Redesigning a minibinder for a Mycolicibacterium ANTAR domain protein

The target was an ANTAR domain-containing protein from Mycolicibacterium.

Target sequence: MFSWFVYFWVMLQARDDIRGEDRAADRDFQDQLSEAVQAVSNHRAVIEQAKGMLMLLHDLDADAAFELLRWRSQDRNVKLRVLAEQVVAEFRRLSAAAPLPREVYDRCFMNAHERSGDASA

Starting binder: DDIDERIFAALYDFVEKNIPKDNRRARSKAYRLVEELRDEYRRNGSVSVSELRRVVLKLLKILLDSDGDFSQ

Structure prediction before any mutation:
Amino acid sequence: MFSWFVYFWVMLQARDDIRGEDRAADRDFQDQLSEAVQAVSNHRAVIEQAKGMLMLLHDLDADAAFELLRWRSQDRNVKLRVLAEQVVAEFRRLSAAAPLPREVYDRCFMNAHERSGDASA
Amino acid sequence: DDIDERIFAALYDFVEKNIPKDNRRARSKAYRLVEELRDEYRRNGSVSVSELRRVVLKLLKILLDSDGDFSQ
Repeated sequence: MFSWFVYFWVMLQARDDIRGEDRAADRDFQDQLSEAVQAVSNHRAVIEQAKGMLMLLHDLDADAAFELLRWRSQDRNVKLRVLAEQVVAEFRRLSAAAPLPREVYDRCFMNAHERSGDASA
Repeated sequence: DDIDERIFAALYDFVEKNIPKDNRRARSKAYRLVEELRDEYRRNGSVSVSELRRVVLKLLKILLDSDGDFSQ
């Protein structure tokens, strides 16, 4: 998506009809575009968060985690982003109430940069 | 003229790659928006930068509203 906007922007700049007052309109367009792209990015980010949680919880790859979310979204007739927000919020609540076994994950996270060969893989 | 054809190709490419393929209502709405702009281009020989900007923002709104929508 980001590279498409750069490409499209370059093509618009190649048009000869941008002048004077068009600079103000162009800045307004850039602001609106940036806001819209940010909104899309933010909405998709929560879906990726829910995917990550499902990947860990159910030992799924990213595609399978996404399909699980889509299946559940369709089953409940709820937009995917709304479902993902609920999943993230609920899993965070459950983690606070009944903590996962953190010690192994904490050690892996804290030592990731120190493992021989892992930086080169 | 050549740049305008590339602009339309990019608009169609945006819809094809970004609007969910399983949301037929959103894809139809997006393609209609681009087709209406192309029809204006064919009638007038040009389309203003203002109209191109408006169409891009409307496509992004369709994308935002359709993301995760699985309506039949």

All structures and outcomes here were predicted by computer, not measured, and real binding may differ.

Round 1 combined binder swaps L11V, F14R and L57T. L11 had rested on target W4 and F8, F14 on target W4 and F5, and L57 on target F29, Q32 and L33. The trio was predicted to diminish binding. The model found no reliable placement for the variant, perhaps because smaller or more polar side chains covered these largely aromatic patches poorly.

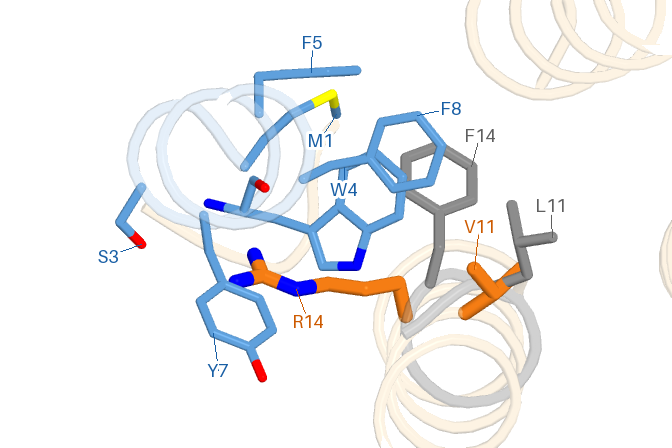
F14R and L11V laid onto the earlier pose near target W4, F5 and F8, with old side chains gray, new ones orange and target residues blue. These views use one predicted model apiece and draw its polar contacts as dashes; the text goes by what most predictions agree on, which may be fewer bonds.

Round 2 tried N18D in the binder's first helix, where the asparagine had grazed target M1 and R44. Predicted binding was essentially unchanged. The aspartate met M1 and made a backbone hydrogen bond with R44, but binder A10 and L11 lost packing on target W4, which may have cancelled any gain.

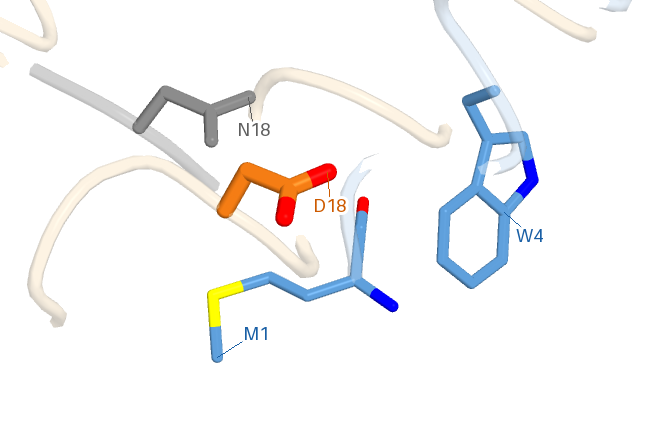
N18D beside target M1 and W4.

Round 3 made the swap A10M. The binder's alanine had touched target W4 and Y7, with a backbone hydrogen bond to W4. This variant was more likely to bind, by the model, and became the best design so far. Methionine kept those contacts and also reached target F8, which binder I7 relinquished. Its long, flexible side chain probably filled space among the rings that alanine left empty.

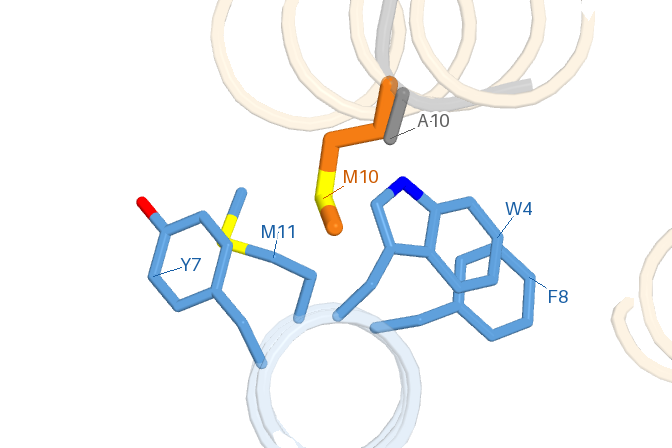
A10M with target W4, Y7, F8 and M11.

Round 4 paired I7M with L60S. Binder I7 had lain against target M11 and R15, and binder L60 against target F5 and A36. Predicted binding fell sharply, and no convincing complex emerged. Putting a small polar serine in a nonpolar contact was a plausible cause, though I7M could have contributed.

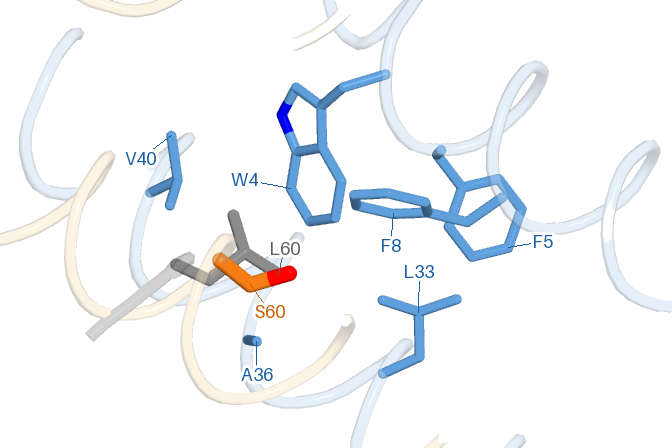
L60S among target W4, F5, F8, L33, A36 and V40.

In round 5, I3L replaced a binder isoleucine that sat against target A14 and R15. The model judged the variant about as likely to bind as the best design so far, and it was set aside. Leucine added target M11, but these similarly sized hydrocarbons seemed interchangeable here.

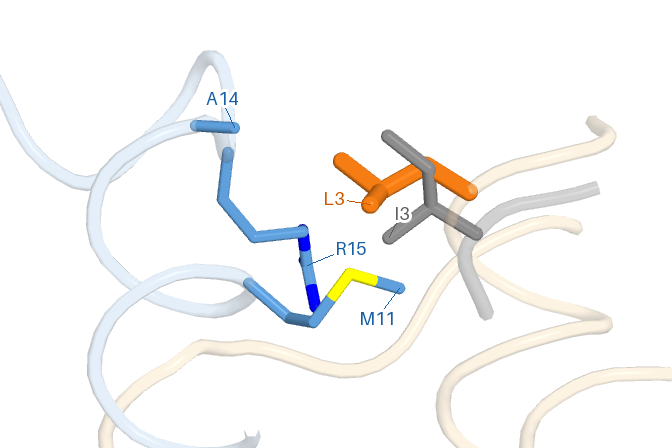
I3L next to target M11, A14 and R15.

Round 6 introduced L64A in the binder's third helix, where leucine had contacted target A39, V40 and H43. The swap left predicted binding about level and was not kept. Alanine still touched V40 and formed a backbone hydrogen bond with H43, which may have offset the lost bulk.

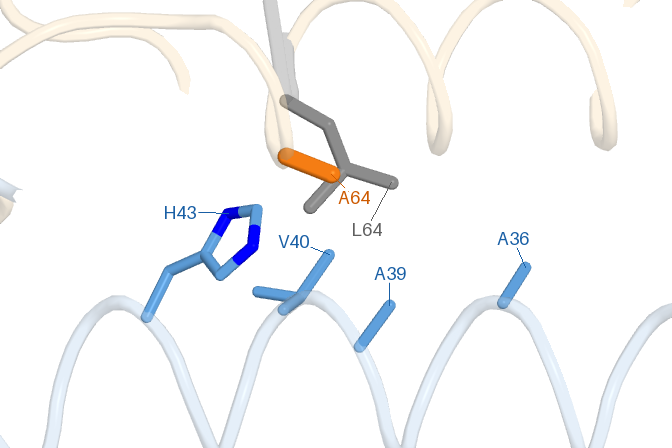
L64A facing target A36, A39, V40 and H43.

Round 7 joined I7M to R53Q. Binder I7 had touched target M11 and R15, while binder R53 had formed salt bridges with target E21 and D26 and leaned on target F29. By the model, the result was less likely to bind, and its position on the target was uncertain. Neutral glutamine cannot make salt bridges, but I7M, shared with round 4, was also a suspect.

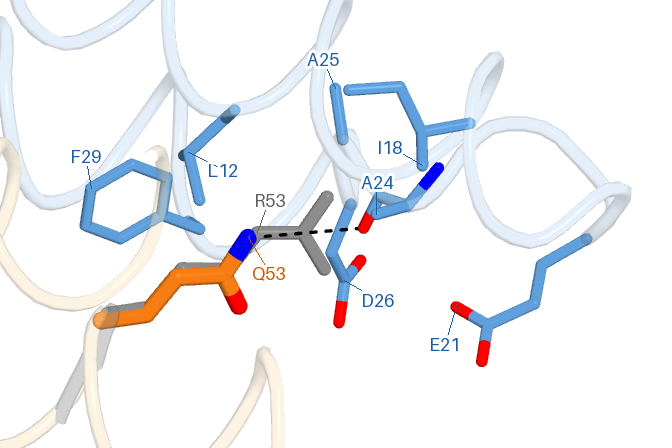
R53Q near target E21, D26 and F29.

Round 8 tested D69E in the binder's tail, at an aspartate that only brushed target Q74. It made no real difference to predicted binding. Glutamate merely skimmed target L80, so keeping the same charge at a marginal contact probably mattered little.

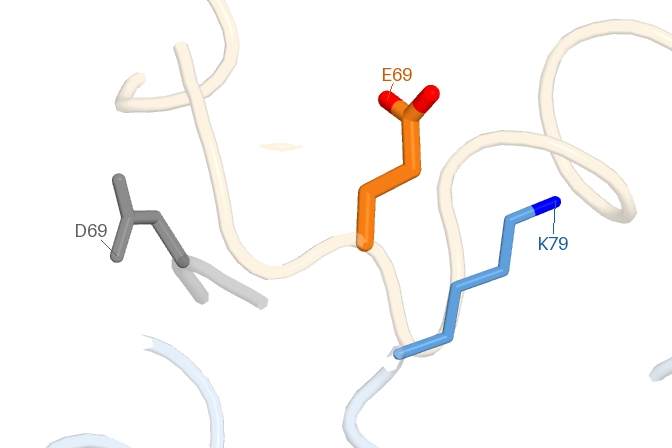
D69E near target K79, with the old binder laid onto the new pose.

Round 9 brought I3L together with N18Q. Binder I3 had contacted target A14 and R15, and binder N18 had only grazed target M1. The pair was predicted to boost binding, and both swaps were carried forward. L3 again added target M11, while Q18 settled against M1 and hydrogen-bonded to target R44. Since I3L alone had been neutral on the same design, glutamine's longer reach was the likely source of the gain, possibly with help from L3.

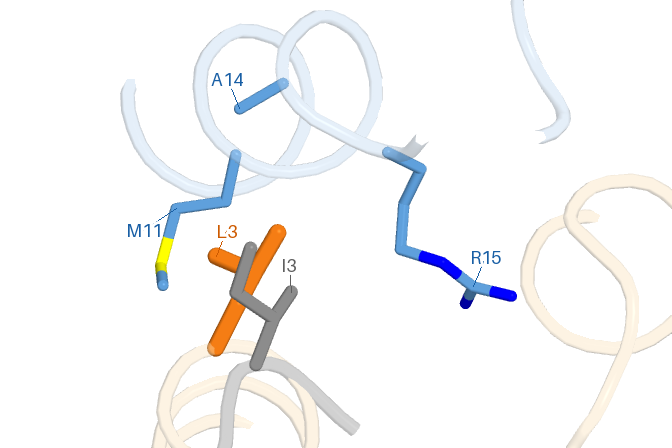
I3L alongside target M11, A14 and R15.

Round 10 applied M10Q, R53H and F70W. Binder M10 had nestled among target W4, Y7, F8 and M11; R53 had engaged target E21, D26 and F29; and F70 had lightly touched target R70. Together the swaps were expected to diminish binding. Q10 stopped packing on W4 and M11, and H53 kept only F29, while W70 reached target F66. Lost nonpolar coverage and lost salt bridges could each have been responsible.

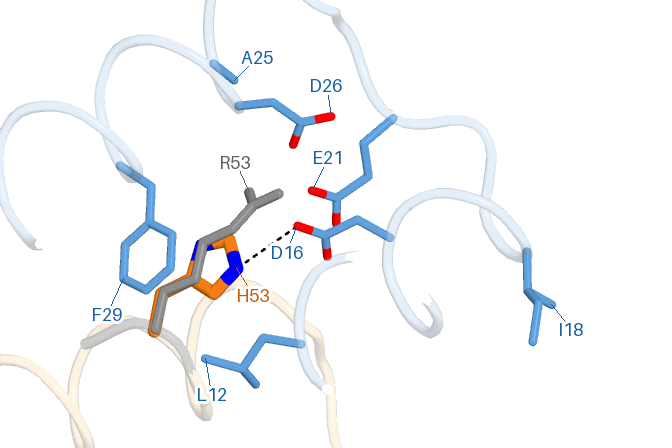
R53H with target E21, D26 and F29.

Round 11 comprised R6W, L63E and G68M. Binder R6 had rested on target M11 and L63 on target V40, while G68 had hardly met target S73 and L80. This variant was far less likely to bind, by the model, which could not place it with confidence. A charge against valine may have been costly, as may the added bulk at the other two positions.

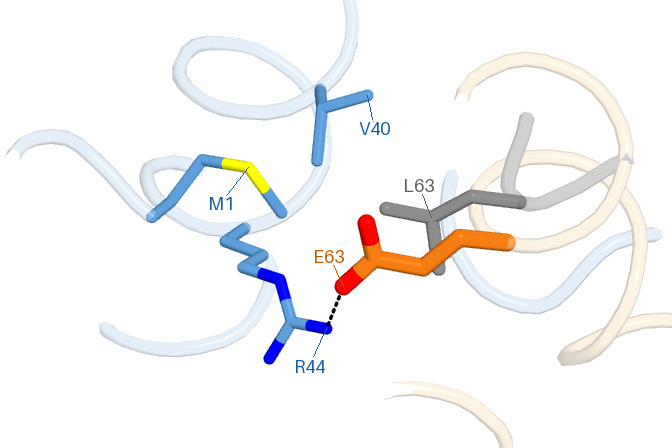
L63E near target M1, V40 and R44.

Round 12 returned to L64A, now on the design carrying L3 and Q18, where binder L64 touched target A39 and V40. This time the swap was predicted to diminish binding. Alanine made only a backbone hydrogen bond with target H43, and the hydrogen bonds from binder Q18 to target R44 and binder V49 to target D17 disappeared. The effect of trimming this leucine seemed to depend on the rest of the binder.

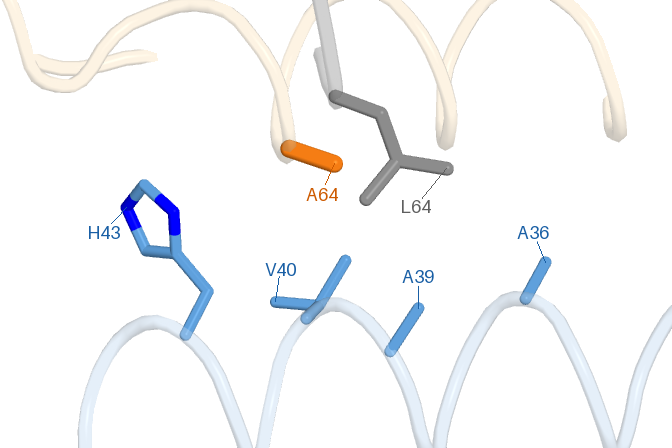
L64A opposite target A36, A39, V40 and H43.

Round 13 made N23D, in a binder loop with no stable contact to the target. The model predicted a large boost in binding, and this became the best design so far. D23 had no stable contact either. Elsewhere, binder L60 reached target V37, and binder D69 drew near target E48 and D63, like charges that would normally repel. These contacts did not explain the gain.

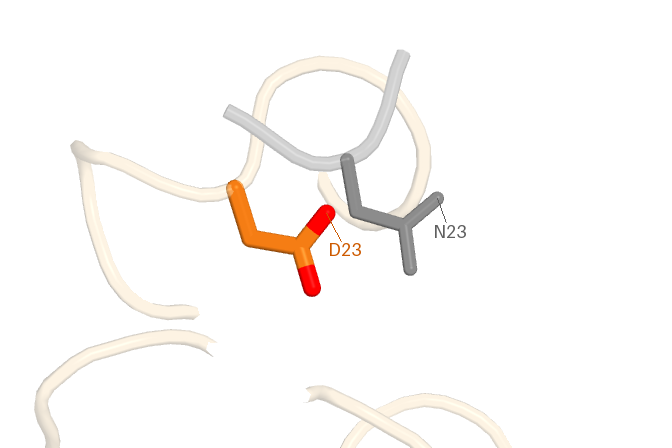
N23D, with no target residue close enough to draw.

Round 14 placed G68R in the binder's tail, where glycine had just skimmed target F66. The swap was predicted to diminish binding greatly. The arginine sat near target R70, and binder S71 lost a hydrogen bond to target K51, although binder D65 gained a salt bridge with target K79. Charge repulsion may have hurt, and losing glycine's small size and flexibility would also fit round 11.

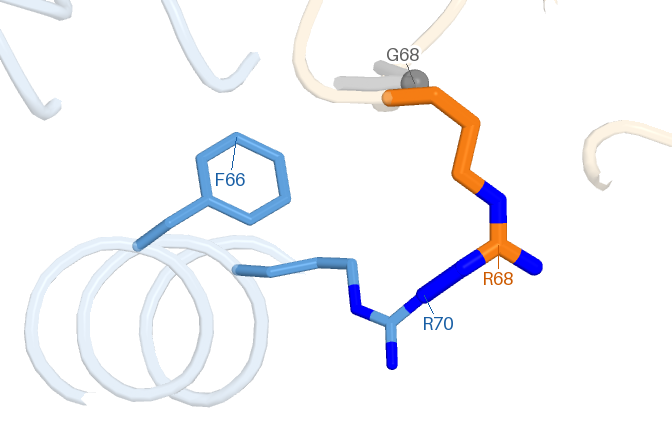
G68R beside target F66 and R70.

Round 15 coupled L64I with D67M. Binder L64 had touched target A39, V40 and H43, with a backbone hydrogen bond to H43, and binder D67 had lain on target L80. The model rated the pair much less likely to bind. I64 touched target A36 and V40 but lost H43, while M67 left L80 for target V40, H43 and R44. The tail had apparently shifted, though neither swap could be blamed alone.

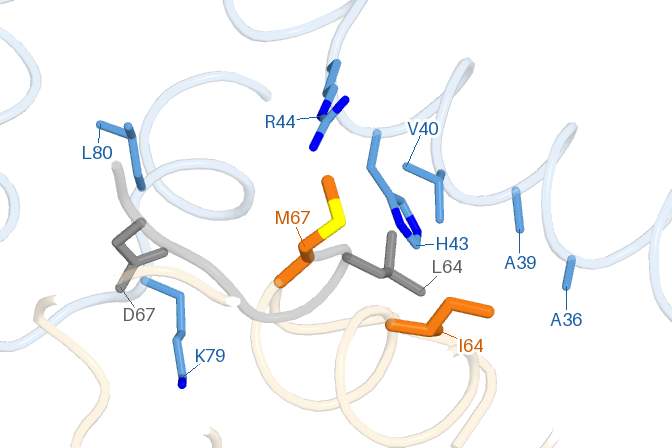
L64I and D67M amid target A36, V40, H43, R44 and L80.

Round 16 combined I19V, L64A and F70P. Binder I19 had no lasting target contact, L64 had met target A39, V40 and H43, and F70 had rested on target H43 and R44. The set was predicted to boost binding and was kept. V19 likewise made no lasting contact, A64 held A39, V40 and the backbone hydrogen bond with H43, and P70 lay against target R44 and I47. Proline may have steadied the tail, but no swap was isolated on this design.

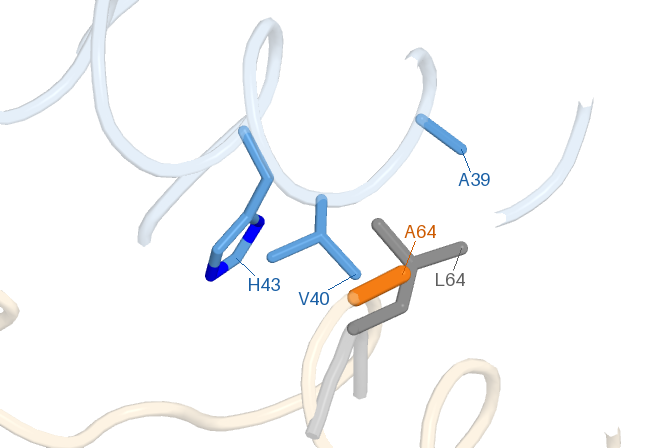
L64A by target A39, V40 and H43.

That design was the best overall, carrying I3L, A10M, N18Q, I19V, N23D, L64A and F70P. By the model, it was far more likely to bind than the starting binder, and its interface was confidently predicted.

Final binder: DDLDERIFAMLYDFVEKQVPKDDRRARSKAYRLVEELRDEYRRNGSVSVSELRRVVLKLLKILADSDGDPSQ

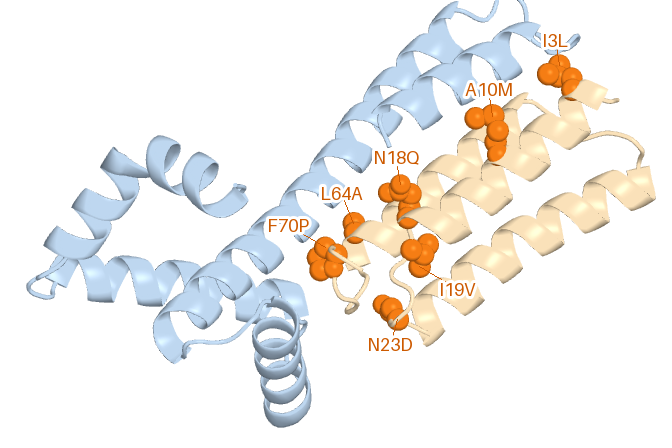
The final complex, with the target pale blue, the binder pale orange and side chains that differ from the start as orange spheres.

For this target, the predictions favored a broad nonpolar face. Binder I7, M10, L11 and F14 covered target W4, F5, Y7, F8 and M11, with methionine preferred to alanine at position 10. Binder V56, L57, L60 and L63 extended that face to target F29, L33, A36 and V40. Around it, the favored design placed complementary polar groups: binder D4 by target R15, R53 by target D26, D22 by target R70 and Q18 by target R44. Aspartate at binder position 23 was strongly favored, for unclear reasons.

The predictions argued against arginine at binder position 68, where glycine served better. They also disfavored making the nonpolar face smaller or more polar and removing the charge of binder R53, though that evidence came from combined swaps. Binder position 64 accepted leucine or alanine depending on context, so a swap there is best reassessed whenever the rest of the binder changes.